The target is the tRNA threonylcarbamoyladenosine biosynthesis protein TsaE from Nitrospirales. Structures and binding effects alike are computed, read from a structure prediction model's own assessment of each interface; none is measured.

Target sequence: MRIRSSSDGDTQRIGFKLGKLLTPGDTVFLTGELGCGKTTLVKGIAEAFGISARDITSASFTIIAEHEGTVPLYHIDLYRLECLSAIDDIGLYEYIGGDGVAVIEWAERLQGTETATVTIDIKYVSENEREITIEGLDDDSWNNL
Starting binder, the first template: QTVTITVERYQRSEGRYYVRAEMTVEVNGRQFEIIRSAETDSEEEAREIEQRYRRMLERHAERMIRAMAQ

The predicted pose of the binder on its target:
Amino acid sequence: MRIRSSSDGDTQRIGFKLGKLLTPGDTVFLTGELGCGKTTLVKGIAEAFGISARDITSASFTIIAEHEGTVPLYHIDLYRLECLSAIDDIGLYEYIGGDGVAVIEWAERLQGTETATVTIDIKYVSENEREITIEGLDDDSWNNL
Amino acid sequence: QTVTITVERYQRSEGRYYVRAEMTVEVNGRQFEIIRSAETDSEEEAREIEQRYRRMLERHAERMIRAMAQ
């Protein structure tokens, strides 16, 4: 499905709605150019799990952040990891398919070695506008929220 | 390569406690961070979480060191 976002607040509300549909074991691949709103979307997901949005950051050196909420949220950002061997060294695969929801930014760094239950792509349209494409969710479930 | 672990526990507001544990890894002049966090309304639970997070990050660091040593 494709959704238009007209502000950071709108992107965060979309993330909240998405978080309401995610369940333990889900793996979310979140793609898009730097500054497109990926972390803002994750703030919305976190809020759906009862995690304060202020605890979700875009610090470039943070690779794995685990937040205990109503469902554990594993926020993973692969921006600084340049190769698959580095990904193996940090133990990333322990967080995929487990008891919580994994949200992986810059999942293209995985080069197809893993699959997601949900994929999200954020495209820049203009300064205040994004197009968000979500695959792996039932459109009726989304529309009924 | 350097690994540093810190764990903080503090009150965020009346009746709300926050625990944040951080492992910082430096490899080839680049710094990477792994964090765990939780918020609870029980100071006793927050103390238990603080101890648990320290143990988890220590074990994680040991695994990373072994992986990099092969």
């Amino acid at each position: 499905m494709r959704i238009r976002s007209s502000s950071d607040g709108d992107t965060q509300r979309i993330g909240f709605k998405l978080g309401k549909l995610l369940t333990p074991g889900d793996t979310v691949f979140l793609t898009g150019e730097l500054g497109c709103g990926k972390t803002t979307l994750v703030k919305g997901i976190a809020e759906a799990f009862g995690i304060s949005a202020r605890d979700i950051t875009s610090a470039s050196f943070t690779i794995i952040a685990e937040h205990e909420g109503t469902v554990p949220l594993y926020h993973i950002d692969l921006y600084r990891l340049e190769c698959l061997s580095a990904i193996d060294d940090i133990g990333l695969y322990e967080y995929i398919g487990g008891d919580g929801v994994a949200v992986i930014e810059w999942a293209e760094r995985l080069q197809g070695t893993e699959t997601a239950t949900v994929t999200i792509d954020i495209k820049y349209v203009s300064e205040n506008e994004r197009e968000i494409t979500i695959e792996g969710l039932d459109d009726d479930s989304w529309n009924n929220l | 390569q350097t690994v540093t672990i810190t764990v903080e526990r503090y009150q965020r507001s009346e009746g709300r406690y926050y625990v944040r544990a951080e492992m910082t890894v430096e490899v080839n002049g680049r710094q990477f961070e792994i964090i765990r966090s939780a918020e609870t309304d029980s100071e006793e639970e927050a103390r238990e979480i603080e101890q648990r997070y320290r143990r988890m990050l220590e074990r994680h660091a040991e695994r990373m060191i072994r992986a990099m040593a092969q």

The first design carries Arg36Glu + Arg63Phe, and its predicted affinity falls sharply, so the template stays as it is. In the template, Arg36 on the binder's third strand lies against the target's Glu66 and forms a salt bridge with it, while Arg63 on the helix pairs with the target's Glu94. The mutant has no reliable modelled pose, so its new contacts cannot be read. Both mutations remove a positive charge that faces an acidic target residue, and Arg36Glu puts a negative one in its place, which probably causes repulsion. The two effects cannot be separated.

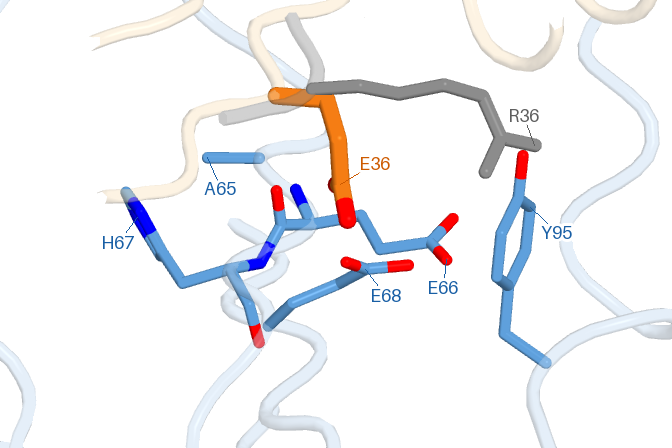
Arg36Glu, with the old side chain in gray, the new one in orange and target residues including Glu66 and His67 in blue; the variant is laid onto the earlier design's pose. These views use one predicted model apiece and draw its polar contacts as dashes; the description keeps to bonds found in a majority of the models.

Next come Arg30Phe + Ser37Asp, both on strand 3. The modelled interaction gets stronger, and this design becomes the template. Arg30 makes a side-chain hydrogen bond to the backbone of the target's Arg80; Phe30 lies against Arg80 instead. At position 37 the backbone pairing with the target's Glu66 and Glu68 persists, as does a hydrogen bond to His67. Asp37 also packs against His67, although it sits near the like-charged Asp55. An acidic group beside a histidine may be favorable enough to offset that, but the gain belongs to the pair. Nearby, the binder's Phe32 exchanges Leu81 for Ile90, and His60 no longer packs against Tyr95.

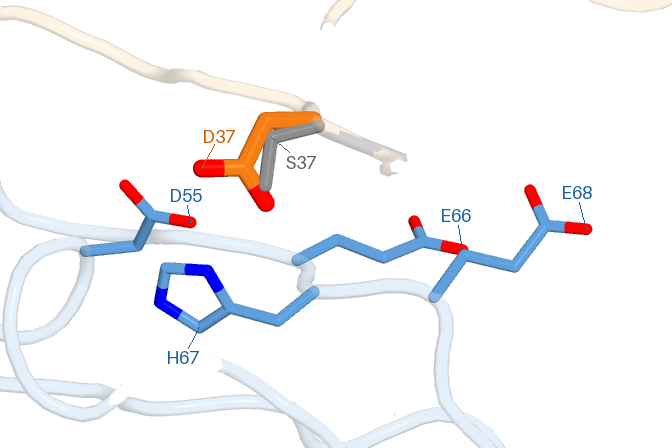
Ser37Asp beside the target's Asp55, Glu66, His67 and Glu68.

The design with Tyr18Trp + Glu39Ser + Tyr53Arg has a much lower predicted affinity and is not carried forward. In the template, Tyr18 on strand 2 packs against the target's Asp55, Glu39 on strand 3 now forms a salt bridge with Arg54, and Tyr53 on the helix hydrogen-bonds to Glu68. No dependable pose emerges for the mutant. Glu39Ser removes a charge that complements Arg54, which may contribute, but nothing here tells the three mutations apart.

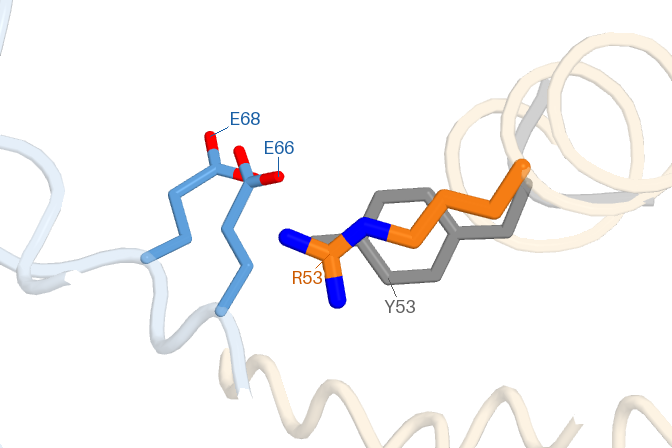
Tyr53Arg near the target's Glu66 and Glu68, with the variant laid onto the earlier design's pose.

With Glu39Gln + Ala67Lys, predicted affinity is essentially unchanged, and the template is kept. Gln39 gives up the salt bridge with the target's Arg54 and has only slight contact with Ser52 and Asp55. Near the end of the helix, Ala67 touches Asp89 only lightly, whereas Lys67 packs against it and hydrogen-bonds to the backbone of Asp88. The new contacts of a basic residue near these aspartates may compensate for the lost charge pair, though the two effects could also each be small.

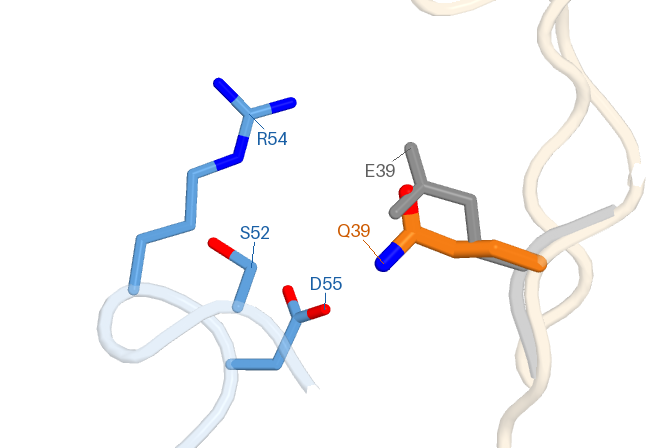
Glu39Gln near the target's Ser52, Arg54 and Asp55.

Tyr18Phe + Ala38Val makes the modelled interaction much weaker, and the template stands. Phe18 still packs against Asp55, and Val38, on strand 3, still packs against Glu68, just as the residues they replace do. The visible loss lies elsewhere: Arg52 on the helix no longer forms its salt bridge with Glu68. The bulkier valine beside Glu68 may disturb that pairing, but the design does not isolate it from the loss of the tyrosine hydroxyl.

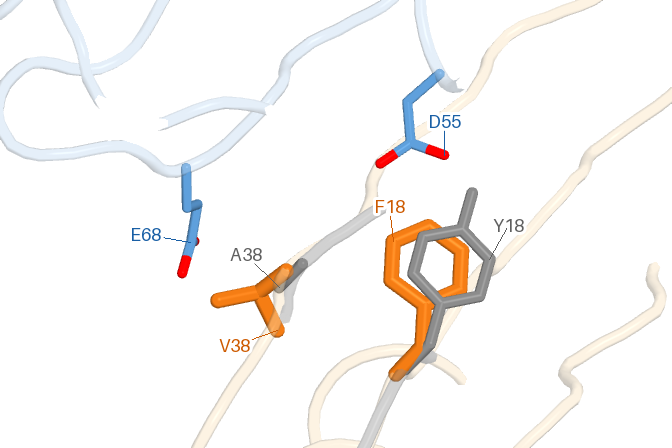
Tyr18Phe and Ala38Val, with the target's Asp55 and Glu68.

Glu33Asp + Ile34Glu, neighbors on strand 3, bring a steep drop in predicted affinity, and the template does not change. Glu33 pairs through its backbone with the target's Phe61 and Ile63, packs against Phe61 and hydrogen-bonds to Thr62. Ile34 packs against the target's Ile64. The mutant's pose is too uncertain to show what replaces these contacts. Placing a charged side chain against Ile64 is the more obvious mismatch, since Glu33Asp preserves the charge and only shortens the side chain.

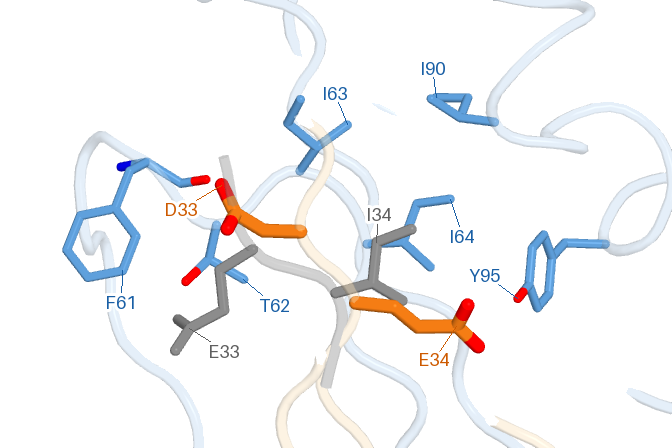
Glu33Asp and Ile34Glu near target residues including Phe61, Thr62 and Ile64, with the variant laid onto the earlier design's pose.

In the design with Asp37Asn + Glu39Gly, the modelled interaction is far weaker, so the template remains in place. Asn37 keeps the backbone pairing and the packing against His67 but loses the hydrogen bond to that histidine. It also removes the like charge near Asp55, yet no benefit shows. Gly39 has no lasting contact with the target, so the salt bridge with Arg54 is gone, and Tyr18 loses its packing on Asp55. The loss of two acidic side chains near His67 and Arg54 is a plausible shared cause.

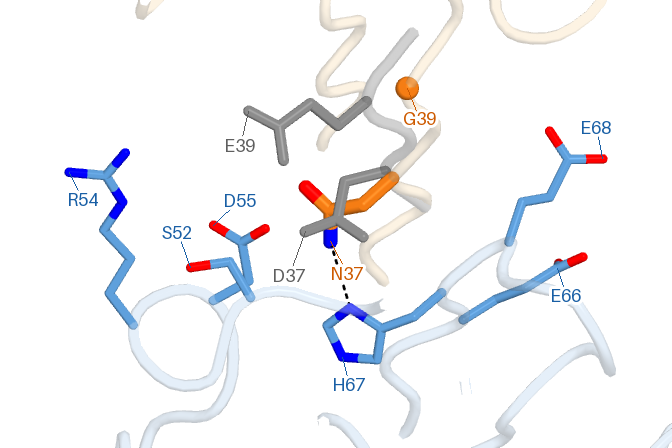
Asp37Asn and Glu39Gly among target residues including Arg54, Asp55 and His67.

Predicted affinity rises with Ile35Val + Arg36Lys, which becomes the new template. Val35, in the middle of strand 3, retains every listed contact of Ile35: packing against the target's Thr62 and Ala65, and backbone pairing with Ile64 and Glu66. Lys36 likewise keeps both the packing and the salt bridge with Glu66. Because the contacts are the same before and after, they do not explain the gain; they show only that a smaller aliphatic residue and a different basic one fit here.

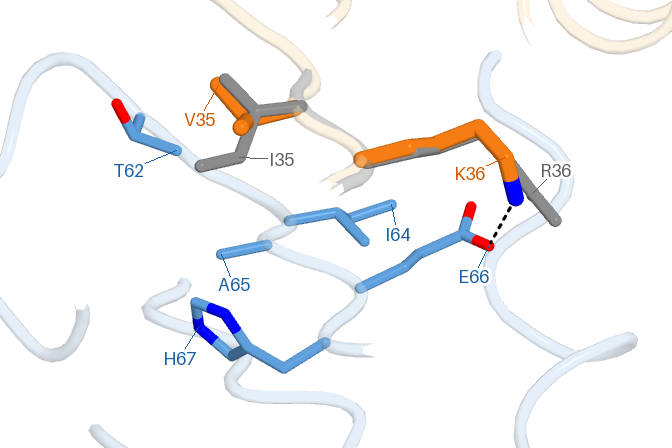
Ile35Val and Arg36Lys, with target residues including Thr62, Ala65 and Glu66.

Ser13Gly + Tyr18Phe + Asp37Thr lowers predicted affinity clearly, though not drastically, and the template is retained. Position 13, on strand 1, has no steady contact with the target in either version, and Phe18 packs against Asp55 as Tyr18 does. The listed change is at position 37, where Thr keeps the backbone pairing and the hydrogen bond to His67 but no longer packs against that residue. Losing the negative charge beside His67 may matter, with the other two mutations as possible contributors.

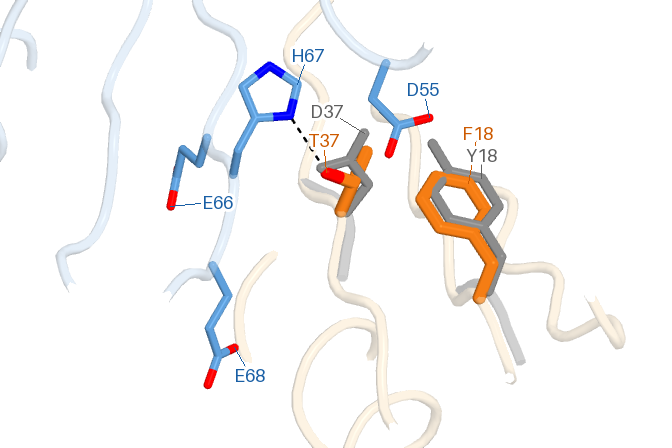
Asp37Thr and Tyr18Phe, with the target's Asp55, Glu66, His67 and Glu68.

Asp37Thr appears again, now as Gln31Arg + Asp37Thr, and the predicted affinity drops heavily; the template is kept. Thr37 shows the same pattern as before, holding its hydrogen bonds but not its packing on His67. On the same strand, Gln31 has slight contact with the target's Phe61 and Arg80, while Arg31 keeps only the slight contact with Phe61. Bringing a positive charge into the neighborhood of Arg80 may add a penalty, though the design cannot assign one to either mutation.

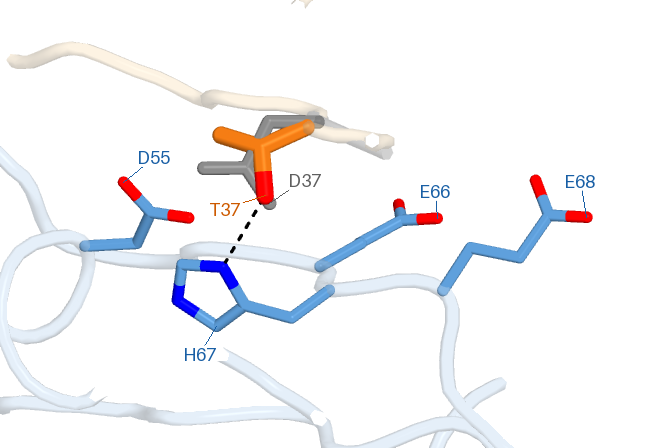
Asp37Thr beside the target's Asp55, Glu66, His67 and Glu68.

For Lys36Leu + Ala67Ile the modelled interaction weakens greatly, and the template is unaltered. Leu36 still packs against the target's Glu66 but cannot form the salt bridge. Ile67 packs against Asp89, as Ala67 does, while two helix neighbors lose contacts: Met64 with Ile90 and Met68 with Asp89. Glu33 gains packing on Thr62. The missing charge partner for Glu66 is a likely factor, and the bulkier residue at position 67 may be another.

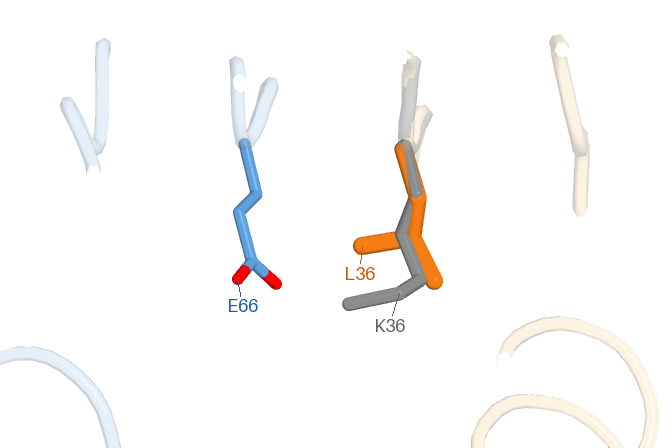
Lys36Leu against the target's Glu66.

Asp37Ser + Arg52Leu also produces a large fall in predicted affinity, and the template persists. Ser37 restores the starting residue, with its backbone pairing and hydrogen bond to His67 but without the packing on it. On the helix, Leu52 makes no steady contact in place of the salt bridge with the target's Glu68, and the neighboring Tyr53 loses its hydrogen bond to the same glutamate. An uncharged leucine cannot answer Glu68, which probably accounts for part of the fall.

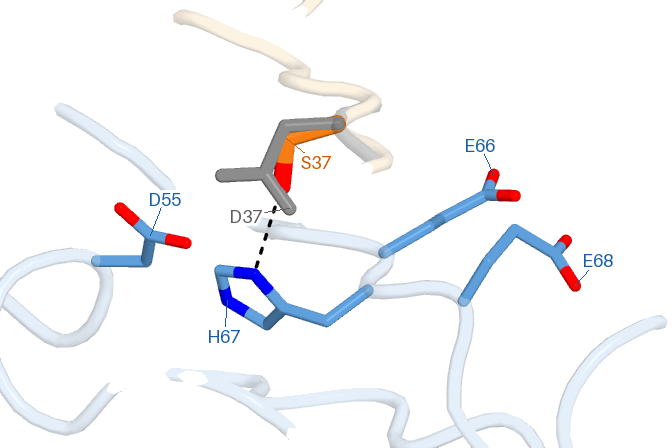
Asp37Ser near the target's Asp55, Glu66, His67 and Glu68.

The combination Tyr18Ile + Lys36Leu + Asp37Glu is predicted to bind far more weakly, leaving the template as it was. It removes the aromatic ring next to Asp55 and the positive charge facing Glu66, and it lengthens the acidic side chain near His67 and Asp55. The modelled pose is not trustworthy enough to give new contacts. Loss of the Glu66 salt bridge is a reasonable suspect, but the roles of Ile18 and Glu37 remain open.

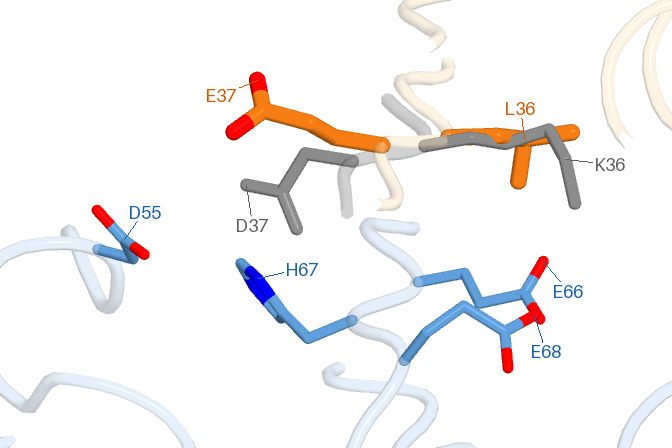
Asp37Glu and Lys36Leu, with the target's Asp55, Glu66, His67 and Glu68.

Phe32His + Tyr53Phe leaves predicted affinity about level, and the template is not replaced. His32, on strand 3, still packs against the target's Ile63 but not Ile90. Phe53 exchanges the hydrogen bond to Glu68 for packing against it. Small gains appear around them: Phe30 reaches Glu82, Glu33 packs against Thr62 and Met64 packs against Asp89. These may balance the smaller, more polar side chain at position 32.

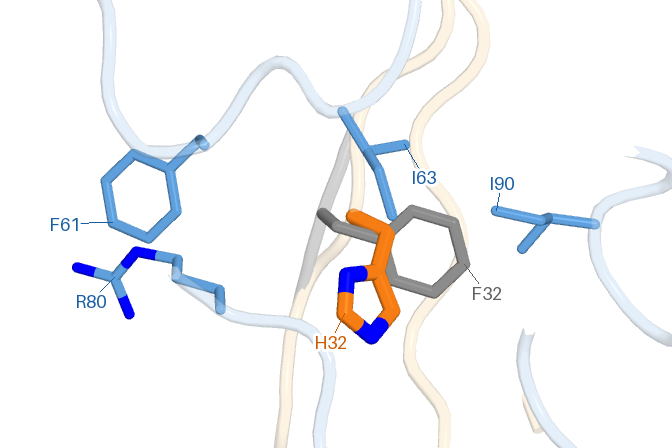
Phe32His near the target's Phe61, Ile63, Arg80 and Ile90.

On the helix, Arg52Trp + Arg63Ser gives a weaker modelled interaction, and the template holds. Neither new residue has a steady contact with the target. The salt bridges of Arg52 with Glu68 and of Arg63 with Glu94 both vanish, and Tyr53 again loses its hydrogen bond to Glu68. Two acidic target residues are left without their basic partners, a probable reason for the decline.

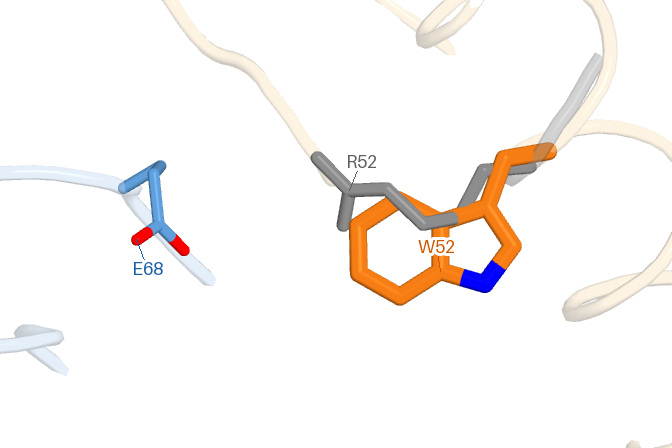
Arg52Trp beside the target's Glu68.

Arg12Leu + Glu33Phe + Met64Pro causes a severe loss of predicted affinity, and the template is retained. Arg12, on strand 1, packs against the target's Arg54 and forms a salt bridge with Asp55; Glu33 contacts Phe61, Ile63 and Thr62; Met64, on the helix, packs against Ile90. The mutant's pose is unreliable, so the individual losses cannot be traced. Proline tends to disrupt a helix, which may be one source of trouble among three.

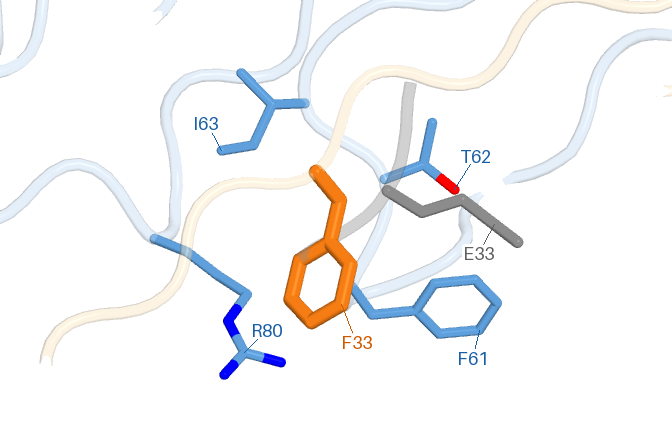
Glu33Phe near the target's Phe61, Thr62, Ile63 and Arg80.

With Glu33Asp + Tyr53Phe + Met64Ile, predicted affinity rises, and the design becomes the template. Asp33 keeps its backbone pairing with the target's Phe61 and Ile63 and its packing on Phe61 but loses the hydrogen bond to Thr62. Phe53 packs against Glu68 rather than hydrogen-bonding to it, and Ile64 packs against Ile90 as Met64 does. The contacts show a tolerated exchange more than a clear source of gain; the less flexible isoleucine may help, but the three are not separated.

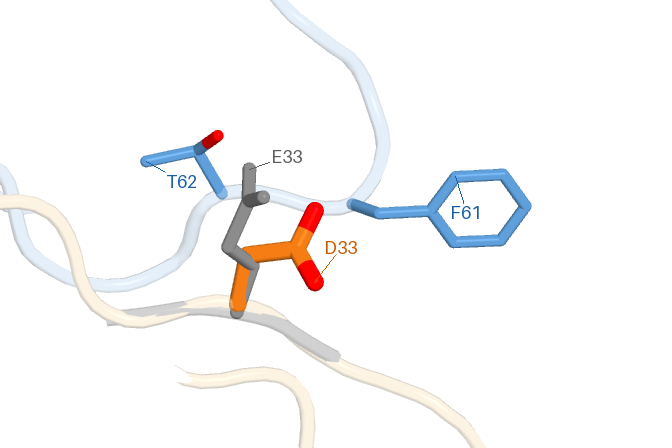
Glu33Asp beside the target's Phe61 and Thr62.

Gln31Arg + Ile65Arg then reduces predicted affinity, and the template stays. Arg31 packs more firmly against Phe61 but loses the slight contact with Arg80. Position 65, on the helix, has no steady contact with the target before or after, yet the neighboring Ile64 loses its packing on Ile90. That loss is consistent with the weaker prediction, and like charge near Arg80 may add to it.

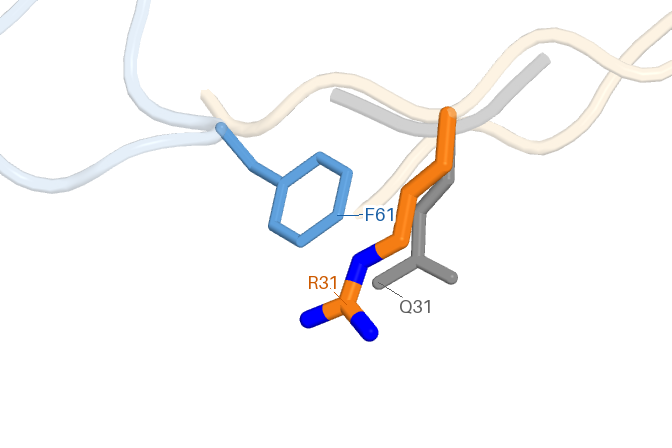
Gln31Arg near the target's Phe61.

The best design overall is therefore the one with Glu33Asp + Tyr53Phe + Met64Ile, built on the earlier accepted mutations. Its predicted affinity is far above that of the starting binder.

Best binder sequence: QTVTITVERYQRSEGRYYVRAEMTVEVNGFQFDIVKDAETDSEEEAREIEQRFRRMLERHAERIIRAMAQ

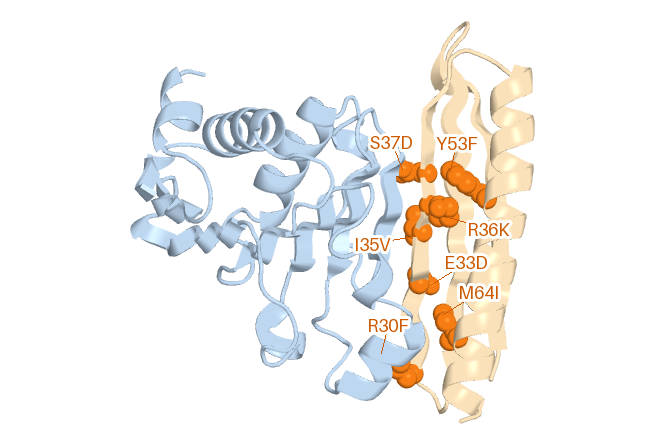
The whole complex, with the target in pale blue, the binder in pale orange and the side chains that differ from the starting binder as orange spheres.

The predictions favor a binder whose third strand pairs with the target's strand from Phe61 to Glu68, backed by a helix that supplies basic and hydrophobic side chains. Along the strand, position 36 needs a basic residue facing Glu66: Arg and Lys both appear in favored designs, while Glu and Leu appear only in much weaker ones. Position 37 is best kept as Asp beside His67, since every design replacing it with Asn, Thr, Ser or Glu does worse, always with other mutations present. Position 34 suits an aliphatic residue against Ile64, and Val works at 35. Phe at 30 accompanies a gain, Asp at 33 is accepted, and Phe or His serves at 32.

On the helix, Arg52 and Arg63 are worth keeping opposite Glu68 and Glu94, because designs without them weaken, though never through a single mutation. Phe at 53 and Ile at 64 belong to the best combination, whereas proline at 64 is a risk. Tyr18 and Arg12, both near Asp55, are also safer left alone, although the contacts do not show why Phe18 should fall short. Position 39 is less settled: Gln is tolerated alongside Lys67, while Ser and Gly occur only in much weaker designs. Above all, the predictions advise against leaving the target's glutamates without basic partners, placing charge against Ile64, or adding arginine at position 31 near Arg80.